Researcher: Which surface does the binder cover? The target is an S1 motif domain-containing protein from Bacteroidota, possibly just one domain of it, and the binder is an antibody Fv.

Target: MSFKIVGTAKYMDLGTGFWGIVSDDGNEYLPMPMPDQLKLDGHKVECKAVKIDAMNMFMWGEPVRIVSFKTLNP

Starting design: VH: EVQLLESGGDLIQPGGSLRLSCAASGVTISKARMSWVRQAPGKGLEWVSIINKYGQTAYADSVKGRFTISRDNSKNTLYLQMHSLRAEDTAVYYCARTDLYFSFDVWGKGTTVTVSS VL: DIVMTQSPSFLSASVGDRVTITCRASQGIRRMLAWYQQKPGKAPKLLIQAKGKLHSGVPSRFSGSGSGTEFTLTISSLQPEDFATYYCQQAYTPRSTFGQGTKVEIK

Here is the predicted structure of the unmutated complex.
Amino acid sequence: MSFKIVGTAKYMDLGTGFWGIVSDDGNEYLPMPMPDQLKLDGHKVECKAVKIDAMNMFMWGEPVRIVSFKTLNP
Amino acid sequence: EVQLLESGGDLIQPGGSLRLSCAASGVTISKARMSWVRQAPGKGLEWVSIINKYGQTAYADSVKGRFTISRDNSKNTLYLQMHSLRAEDTAVYYCARTDLYFSFDVWGKGTTVTVSS
Amino acid sequence: DIVMTQSPSFLSASVGDRVTITCRASQGIRRMLAWYQQKPGKAPKLLIQAKGKLHSGVPSRFSGSGSGTEFTLTISSLQPEDFATYYCQQAYTPRSTFGQGTKVEIK
Repeated sequence: MSFKIVGTAKYMDLGTGFWGIVSDDGNEYLPMPMPDQLKLDGHKVECKAVKIDAMNMFMWGEPVRIVSFKTLNP
Repeated sequence: EVQLLESGGDLIQPGGSLRLSCAASGVTISKARMSWVRQAPGKGLEWVSIINKYGQTAYADSVKGRFTISRDNSKNTLYLQMHSLRAEDTAVYYCARTDLYFSFDVWGKGTTVTVSS
Repeated sequence: DIVMTQSPSFLSASVGDRVTITCRASQGIRRMLAWYQQKPGKAPKLLIQAKGKLHSGVPSRFSGSGSGTEFTLTISSLQPEDFATYYCQQAYTPRSTFGQGTKVEIK
């Protein structure tokens, strides 16, 4: 069920504005919500997520819940 | 060149069903956001439905539960399946590519649906 | 849904006139508004994307401005091919809504 995402946090200036993660392999993920610690535009992230069946009001990316993430001191 | 061509519009009685098709060239439908937008005679534009490259969909409240957007990637074709048609569904139906900013940057020529007793 | 209201509904103008069409949103939509031109019997054409970006191939006499709830489409010098109906569209949510349209006619 959970899976690993290695990618880059991005602030998407679309609609209301929202945070996304673009994985290194080019997949787009929409964390619902984005953890505050990962809200750093352009910064590398490594996290575990689960896909969720949620209303995607932005129609951008795939909705996920972030269940854990690595900090700078792993 | 991107081209979108709608078909399947017809005269149909209330309560009937109809499937609209949109054949695409110059764009891969499975990698795009695609929408249906309609225009009743003498009226303005009304967005109907959208499908994105992940298969996520959304519908206008006026058609939710009655209309289904889908695609056939092997035919590069977008569909709008319509059930329980009403007189207020009478319109020209446009297939459109929806860009990242939710504007409609490519439009088909439209297909006419008339729902009449 | 976000209600979009255009004014005026009809506008008479001469070739060479500066034409201004306004669009008001029922809530703030930042700069997420698009404009379309439609001629009789034809599909609409995108003129202005969100954030006032001129769509590729659209003449520079067209411009869009505004933010929040008030938006303006300006045609700096009206040309014969510009007589058409114009629609604004909120691009703030995927549940798009359009203004009722503004018909620009020959005076």

Modeller: Mainly two target loops, Asp13 to Gly17 and Met55 to Gly61, plus neighbouring strand residues such as Glu28. Binder residues are marked VH or VL and numbered sequentially along each chain. Every structure and outcome here is computed, not measured.

Researcher: With the mutation VL Met32→Lys in CDR-L1, would you predict a stronger or weaker binder?

Modeller: Weaker, so it is not kept. Methionine only grazes target Asp13, Leu14 and Gly15, while lysine makes a salt bridge and a backbone hydrogen bond with Asp13. VL Arg30 and VL Lys51 already pair with that aspartate, so more positive charge may crowd it.

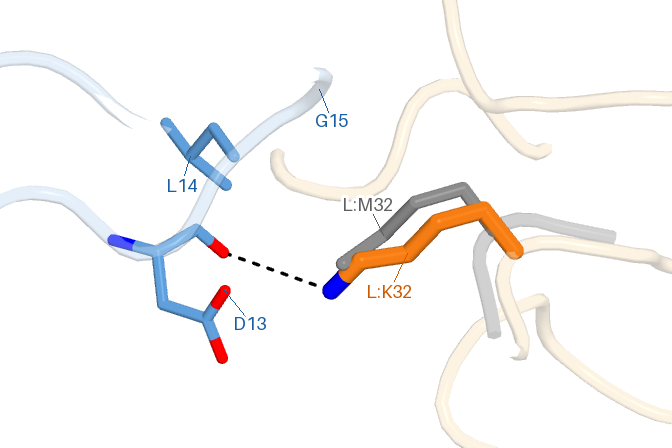
VL Met32→Lys beside target Asp13, Leu14 and Gly15, with the old side chain gray, the new one orange and the target blue. Only one of the repeated predictions is pictured each time, with dashes for its possible hydrogen bonds; a bond that most other predictions lack is treated as absent in the text.

Researcher: Does VL Lys51→Ala in CDR-L2 make a better binder in the predictions?

Modeller: No, a far worse one. Lysine forms a salt bridge with target Asp13 and hydrogen-bonds to its backbone. Alanine's methyl group can do neither, and the variant cannot be placed reliably, suggesting that this pairing anchors the Fv.

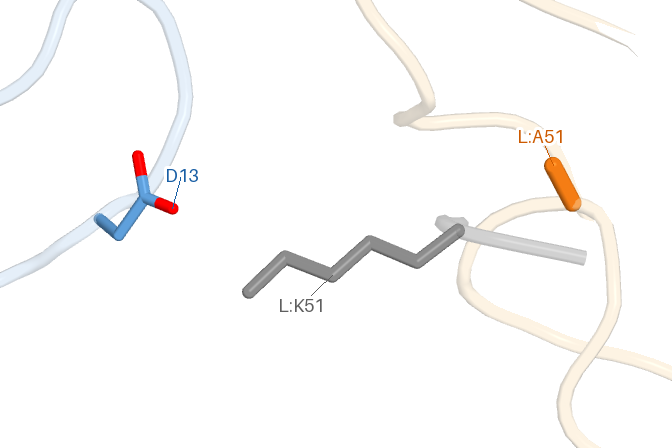
VL Lys51→Ala with target Asp13.

Researcher: I'm deciding whether to order VH Phe102→Met in CDR-H3. Is it expected to bind better or worse than the running best?

Modeller: Better, and it becomes the running best. Phenylalanine rests against target Phe58, which methionine only brushes, so the local contact doesn't explain the gain. Elsewhere, VL Met32 now packs against target Leu14, and VL Lys51 against Asp13. Perhaps the flexible side chain lets that loop settle closer.

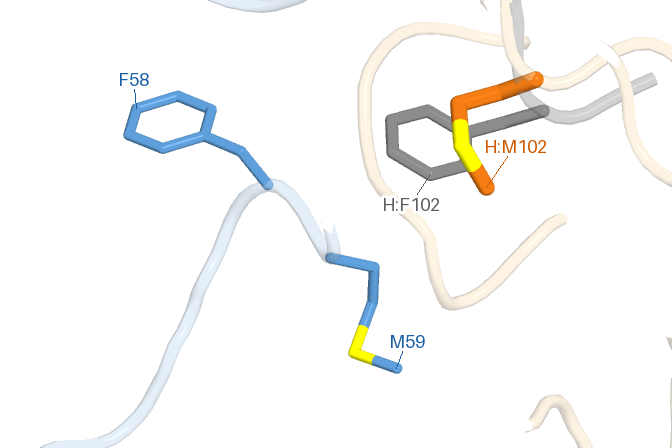
VH Phe102→Met with target Phe58 and Met59.

Researcher: On this background, is predicted binding with VL Met32→Lys increased, decreased or unchanged?

Modeller: Greatly decreased. Lysine again bonds to target Asp13, but now gives up methionine's packing against Leu14. VL Lys51 loses its backbone hydrogen bond and packing with Asp13, although VL Arg30 gains a hydrogen bond to the backbone of target Thr16. The lysines seem to compete for the aspartate.

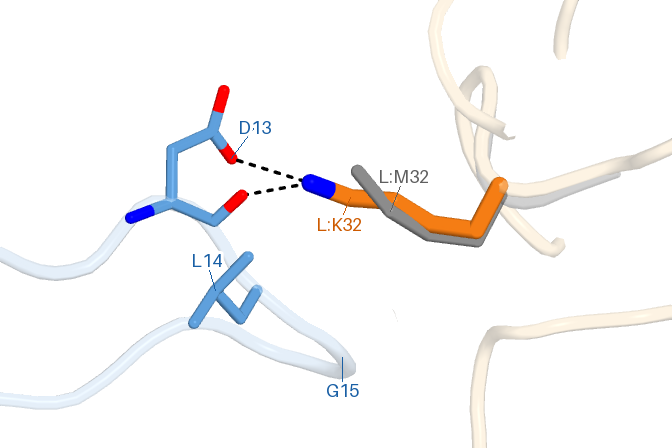
VL Met32→Lys with target Asp13, Leu14 and Gly15.

Researcher: I'm tempted to drop VL Tyr92→Thr in CDR-L3 from the panel. Would I miss a better binder?

Modeller: No, drop it; predicted binding declines. Tyrosine lies against target Gly15 and Thr16, and threonine is probably too short to cover them. A hydrogen bond gained between VH Tyr54 and target Glu28 does not compensate.

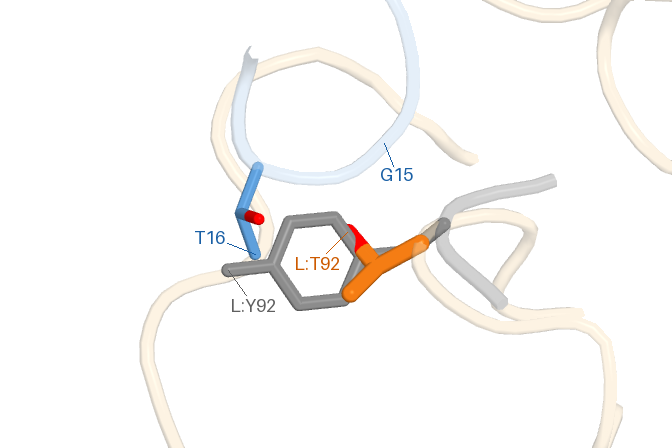
VL Tyr92→Thr with target Gly15 and Thr16.

Researcher: Does the VH Tyr54→Met variant, in CDR-H2, hold the target more tightly?

Modeller: Seemingly not; its modelled grip loosens sharply. In the running best, tyrosine hydrogen-bonds to the backbone of target Glu28 and lies against Glu28, Gly61 and Glu62. Methionine has neither the flat ring nor the hydroxyl, and no trustworthy binding arrangement emerges.

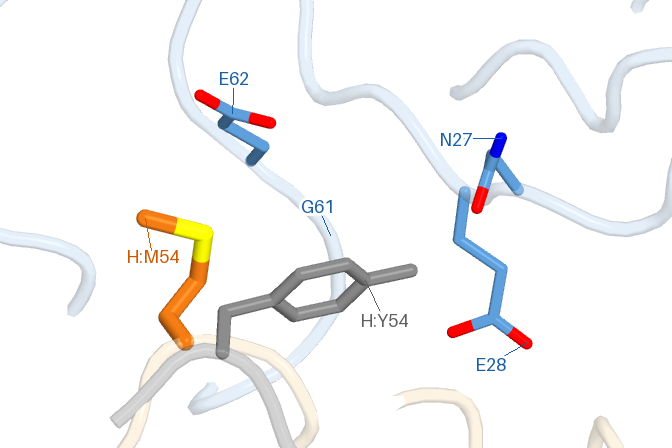
VH Tyr54→Met with target Asn27, Glu28, Gly61 and Glu62.

Researcher: Would you call VH Tyr54→Phe stronger or weaker?

Modeller: Much weaker in the predictions, with its placement again uncertain. Phenylalanine keeps the ring and lacks only the hydroxyl. A ring alone seems insufficient, and the hydrogen bond to target Glu28 may be part of the reason.

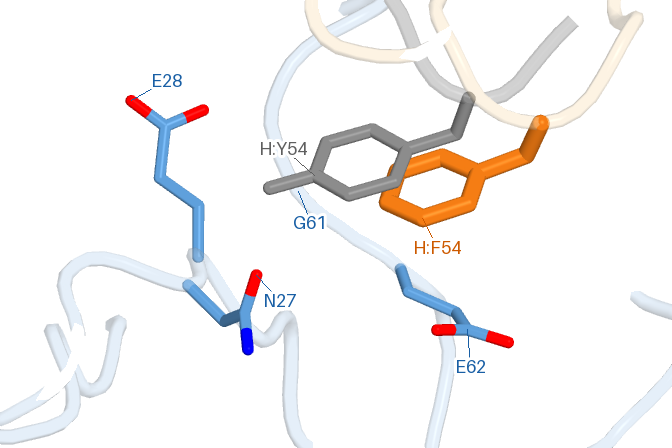
VH Tyr54→Phe with target Asn27, Glu28, Gly61 and Glu62.

Researcher: Does VH Tyr101→Met in CDR-H3 make a better binder?

Modeller: No, its predicted binding is about the same, so tyrosine stays. The ring sits against target Leu14, whereas methionine hardly reaches it. That contact may be dispensable because VH Leu100 and VL Met32 also cover Leu14.

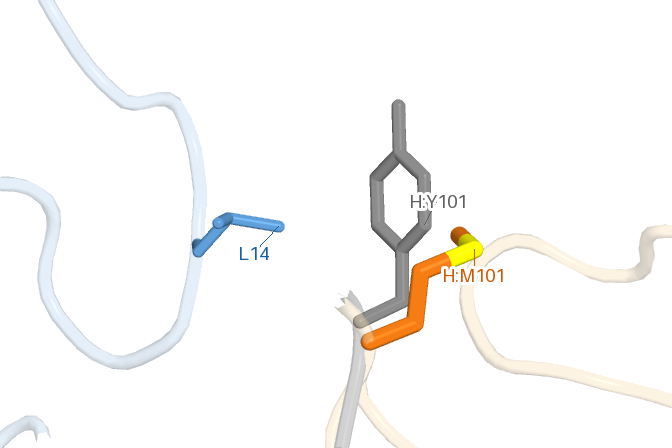
VH Tyr101→Met with target Leu14.

Researcher: Should I expect VL Ser96→Trp in CDR-L3 to bind better or worse than the running best?

Modeller: Better; predicted binding improves, and this mutation is carried forward. Serine has no lasting target contact, while the large indole reaches target Met59. VH Met102 also gains contact with Met59, and VL Met32 with target Gly15. VL Pro94 loses its contacts with target Phe58 and Met59, and VL Lys51 its packing against Asp13. Better burial of the hydrophobic Met59 plausibly outweighs those losses.

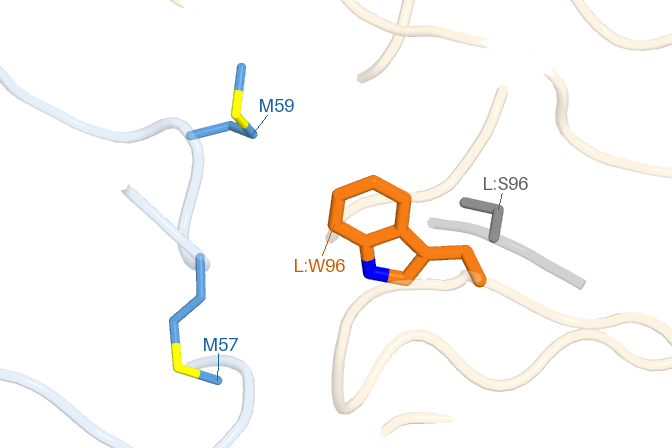
VL Ser96→Trp with target Met57 and Met59.

Researcher: How would you classify the effect of VH Tyr54→Arg on computed binding?

Modeller: Decreased, by a wide margin. Tyrosine still bonds to the backbone of target Glu28 and covers Gly61 and Glu62. Arginine could in principle pair with either glutamate, yet the variant finds no dependable position. Opposite charge apparently cannot replace tyrosine's fit.

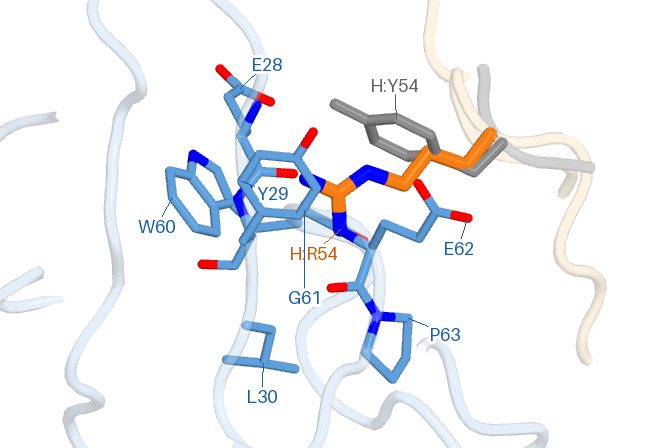
VH Tyr54→Arg laid onto the earlier design's pose, with target Glu28, Gly61, Glu62 and Pro63 among the residues drawn.

Researcher: If I drop VH Gln56→Asn in CDR-H2, do I miss a better binder?

Modeller: No, it is predicted to bind about the same, and glutamine stays. Both amides hydrogen-bond to target Asn56 and nestle against it. The shorter one trades contact with target Pro63 for Met59, apparently an even exchange.

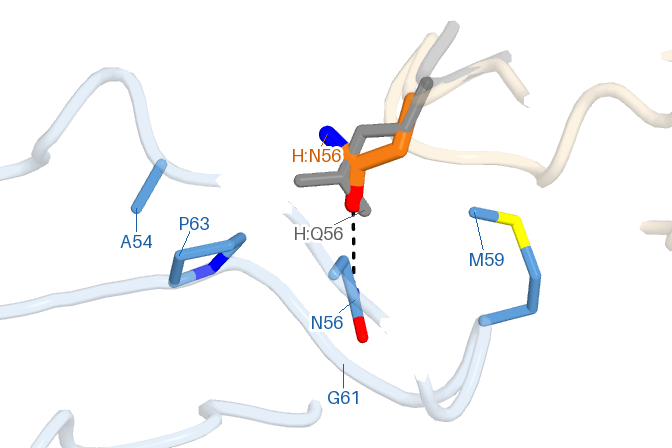
VH Gln56→Asn with target Asn56, Met59 and Pro63.

Researcher: Does VH Leu100→Gly in CDR-H3 tighten the hold on the target?

Modeller: Seemingly not; the modelled grip loosens. Leucine fits against target Met12 and Leu14, while glycine keeps only a faint touch on Leu14. VL Lys51 regains its packing against target Asp13, but the lost hydrophobic cover, and perhaps a floppier loop, seem to cost more.

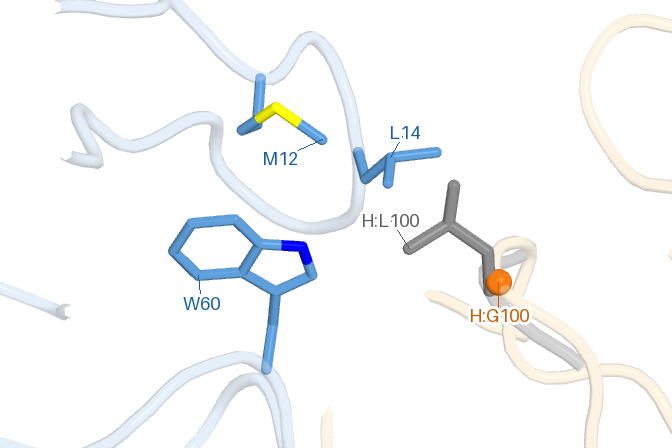
VH Leu100→Gly with target Met12, Leu14 and Trp60.

Researcher: Would VL Tyr92→Leu give a stronger or weaker binder?

Modeller: Neither; the prediction is comparable, so tyrosine remains. Leucine covers target Gly15 and Thr16 as tyrosine does. Taken with the threonine step, this suggests the position needs enough bulk, but not necessarily a ring.

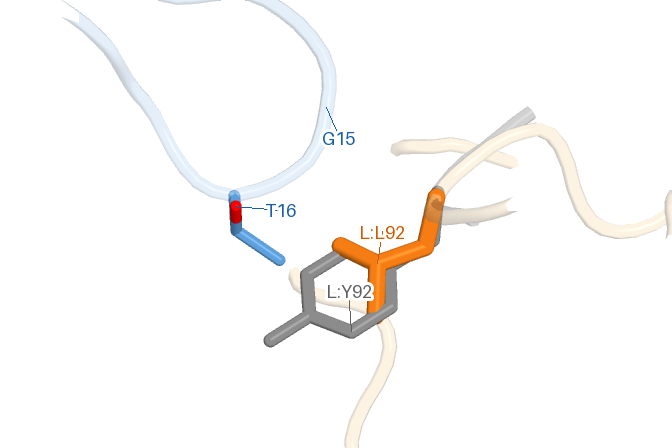
VL Tyr92→Leu with target Gly15 and Thr16.

Researcher: Does VH Leu100→Ile improve the binder?

Modeller: No, it is no different in the predictions, and leucine stays. Isoleucine keeps the contact with target Leu14 and exchanges Met12 for Trp60. Either branched side chain seems to supply the hydrophobic cover that glycine lacks.

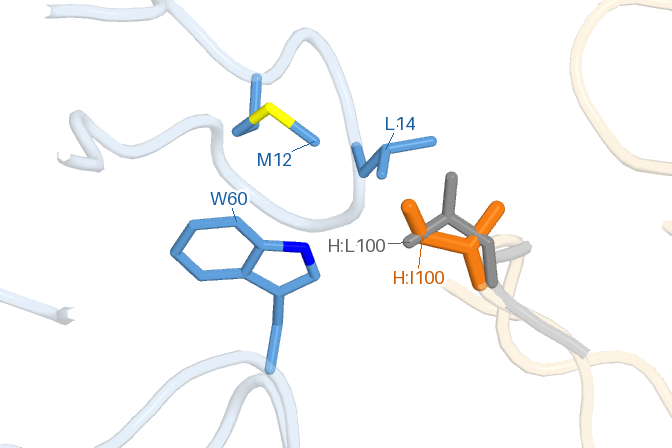
VH Leu100→Ile with target Met12, Leu14 and Trp60.

Researcher: I'm weighing an order for VH Ala58→Leu in CDR-H2. Is it better or worse than the running best?

Modeller: Better; predicted binding improves, and it joins the running best. Alanine makes no consistent target contact, but leucine extends to target Met55 and Met59. It probably shields these nonpolar side chains from water, and it displaces no other contact.

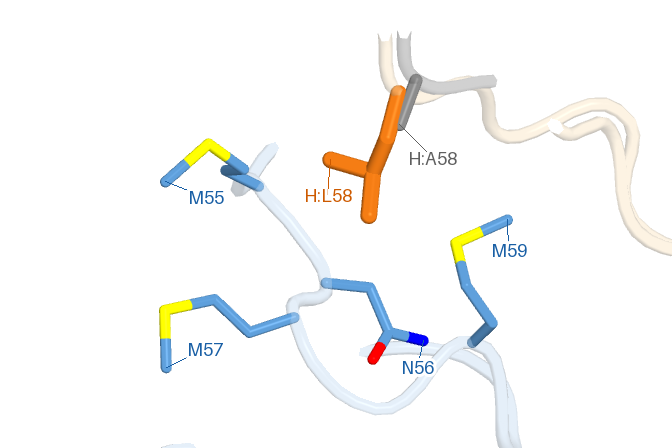
VH Ala58→Leu with target Met55, Asn56, Met57 and Met59.

Researcher: With that leucine in place, does VH Gln56→Asn increase, decrease or preserve predicted binding?

Modeller: It leaves it essentially unchanged, so glutamine is retained. The hydrogen bond and packing with target Asn56 persist, and contact again shifts from Pro63 to Met59. Either amide length seems to serve.

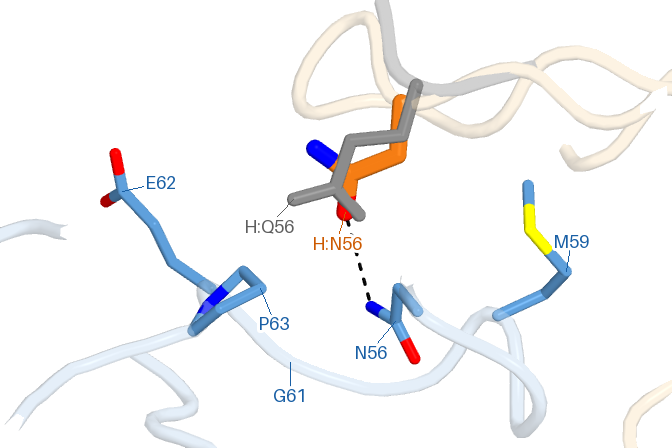
VH Gln56→Asn with target Asn56, Met59 and Pro63.

Researcher: Would dropping VH Tyr54→Lys mean missing a better binder?

Modeller: No, drop it; predicted binding falls steeply, and the complex is too uncertain to assign contacts. Tyrosine here rests against target Gly61 and Glu62 without the Glu28 hydrogen bond, so that bond may not be the whole story. Its combination of flat ring and polar tip seems hard to replace.

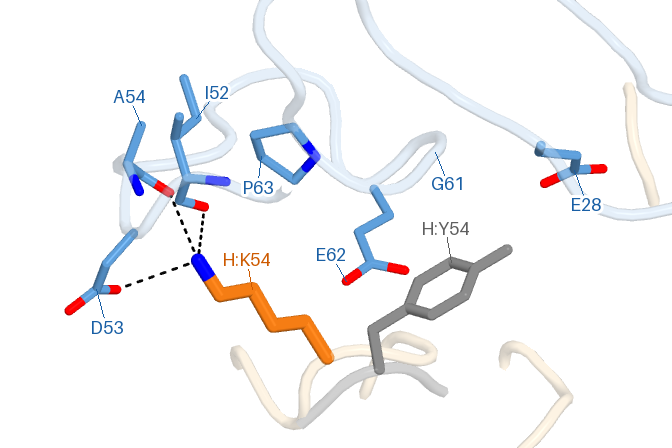
VH Tyr54→Lys with target Glu28, Gly61, Glu62 and Pro63.

Researcher: Does VL Lys53→Ser in CDR-L2 hold the target more tightly?

Modeller: Seemingly not; the modelled grip stays similar, and lysine is kept. Neither side chain engages the target steadily, which probably explains why this charge is expendable while that of nearby VL Lys51 appears important.

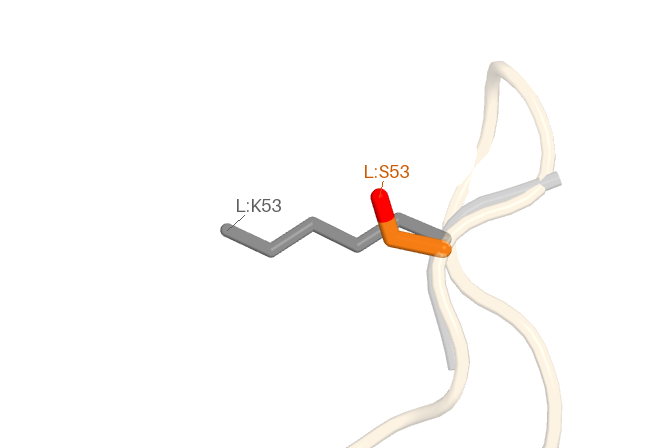
VL Lys53→Ser, with no target residue close enough to be drawn.

Researcher: Which design comes out best overall?

Modeller: The one carrying VH Phe102→Met, VL Ser96→Trp and VH Ala58→Leu. It is predicted to bind far better than the start, with a confidently modelled interface. VH Leu58 keeps its contacts, but VH Met102 and VL Trp96 show no steady ones in this structure, so their explanations remain tentative.

Final design: VH: EVQLLESGGDLIQPGGSLRLSCAASGVTISKARMSWVRQAPGKGLEWVSIINKYGQTLYADSVKGRFTISRDNSKNTLYLQMHSLRAEDTAVYYCARTDLYMSFDVWGKGTTVTVSS VL: DIVMTQSPSFLSASVGDRVTITCRASQGIRRMLAWYQQKPGKAPKLLIQAKGKLHSGVPSRFSGSGSGTEFTLTISSLQPEDFATYYCQQAYTPRWTFGQGTKVEIK

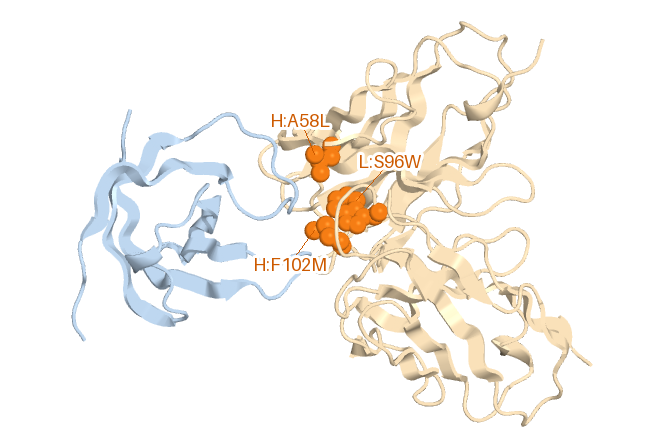
The whole final complex, with the target pale blue, the binder pale orange and the side chains that differ from the start as orange spheres.

Researcher: What does this target want from a binder?

Modeller: Around target Asp13 to Thr16, the predictions favor lysine at VL 51 to pair with Asp13, alongside VL Arg30, which no step tests. They favor hydrophobic cover for Leu14, from methionine at VL 32 and leucine or isoleucine at VH 100, and tyrosine or leucine at VL 92 over Gly15 and Thr16.

Around target Met55 to Glu62, they favor leucine at VH 58, tryptophan at VL 96, methionine over phenylalanine at VH 102, and tyrosine at VH 54. Either amide at VH 56 suits target Asn56. VH Arg33 and VH Asn52 hydrogen-bond to the backbone of target Met59, though neither is tested.

They argue against adding a lysine at VL 32, removing the one at VL 51, shrinking VH 100 to glycine or VL 92 to threonine, and replacing VH Tyr54, even with phenylalanine or a positive charge.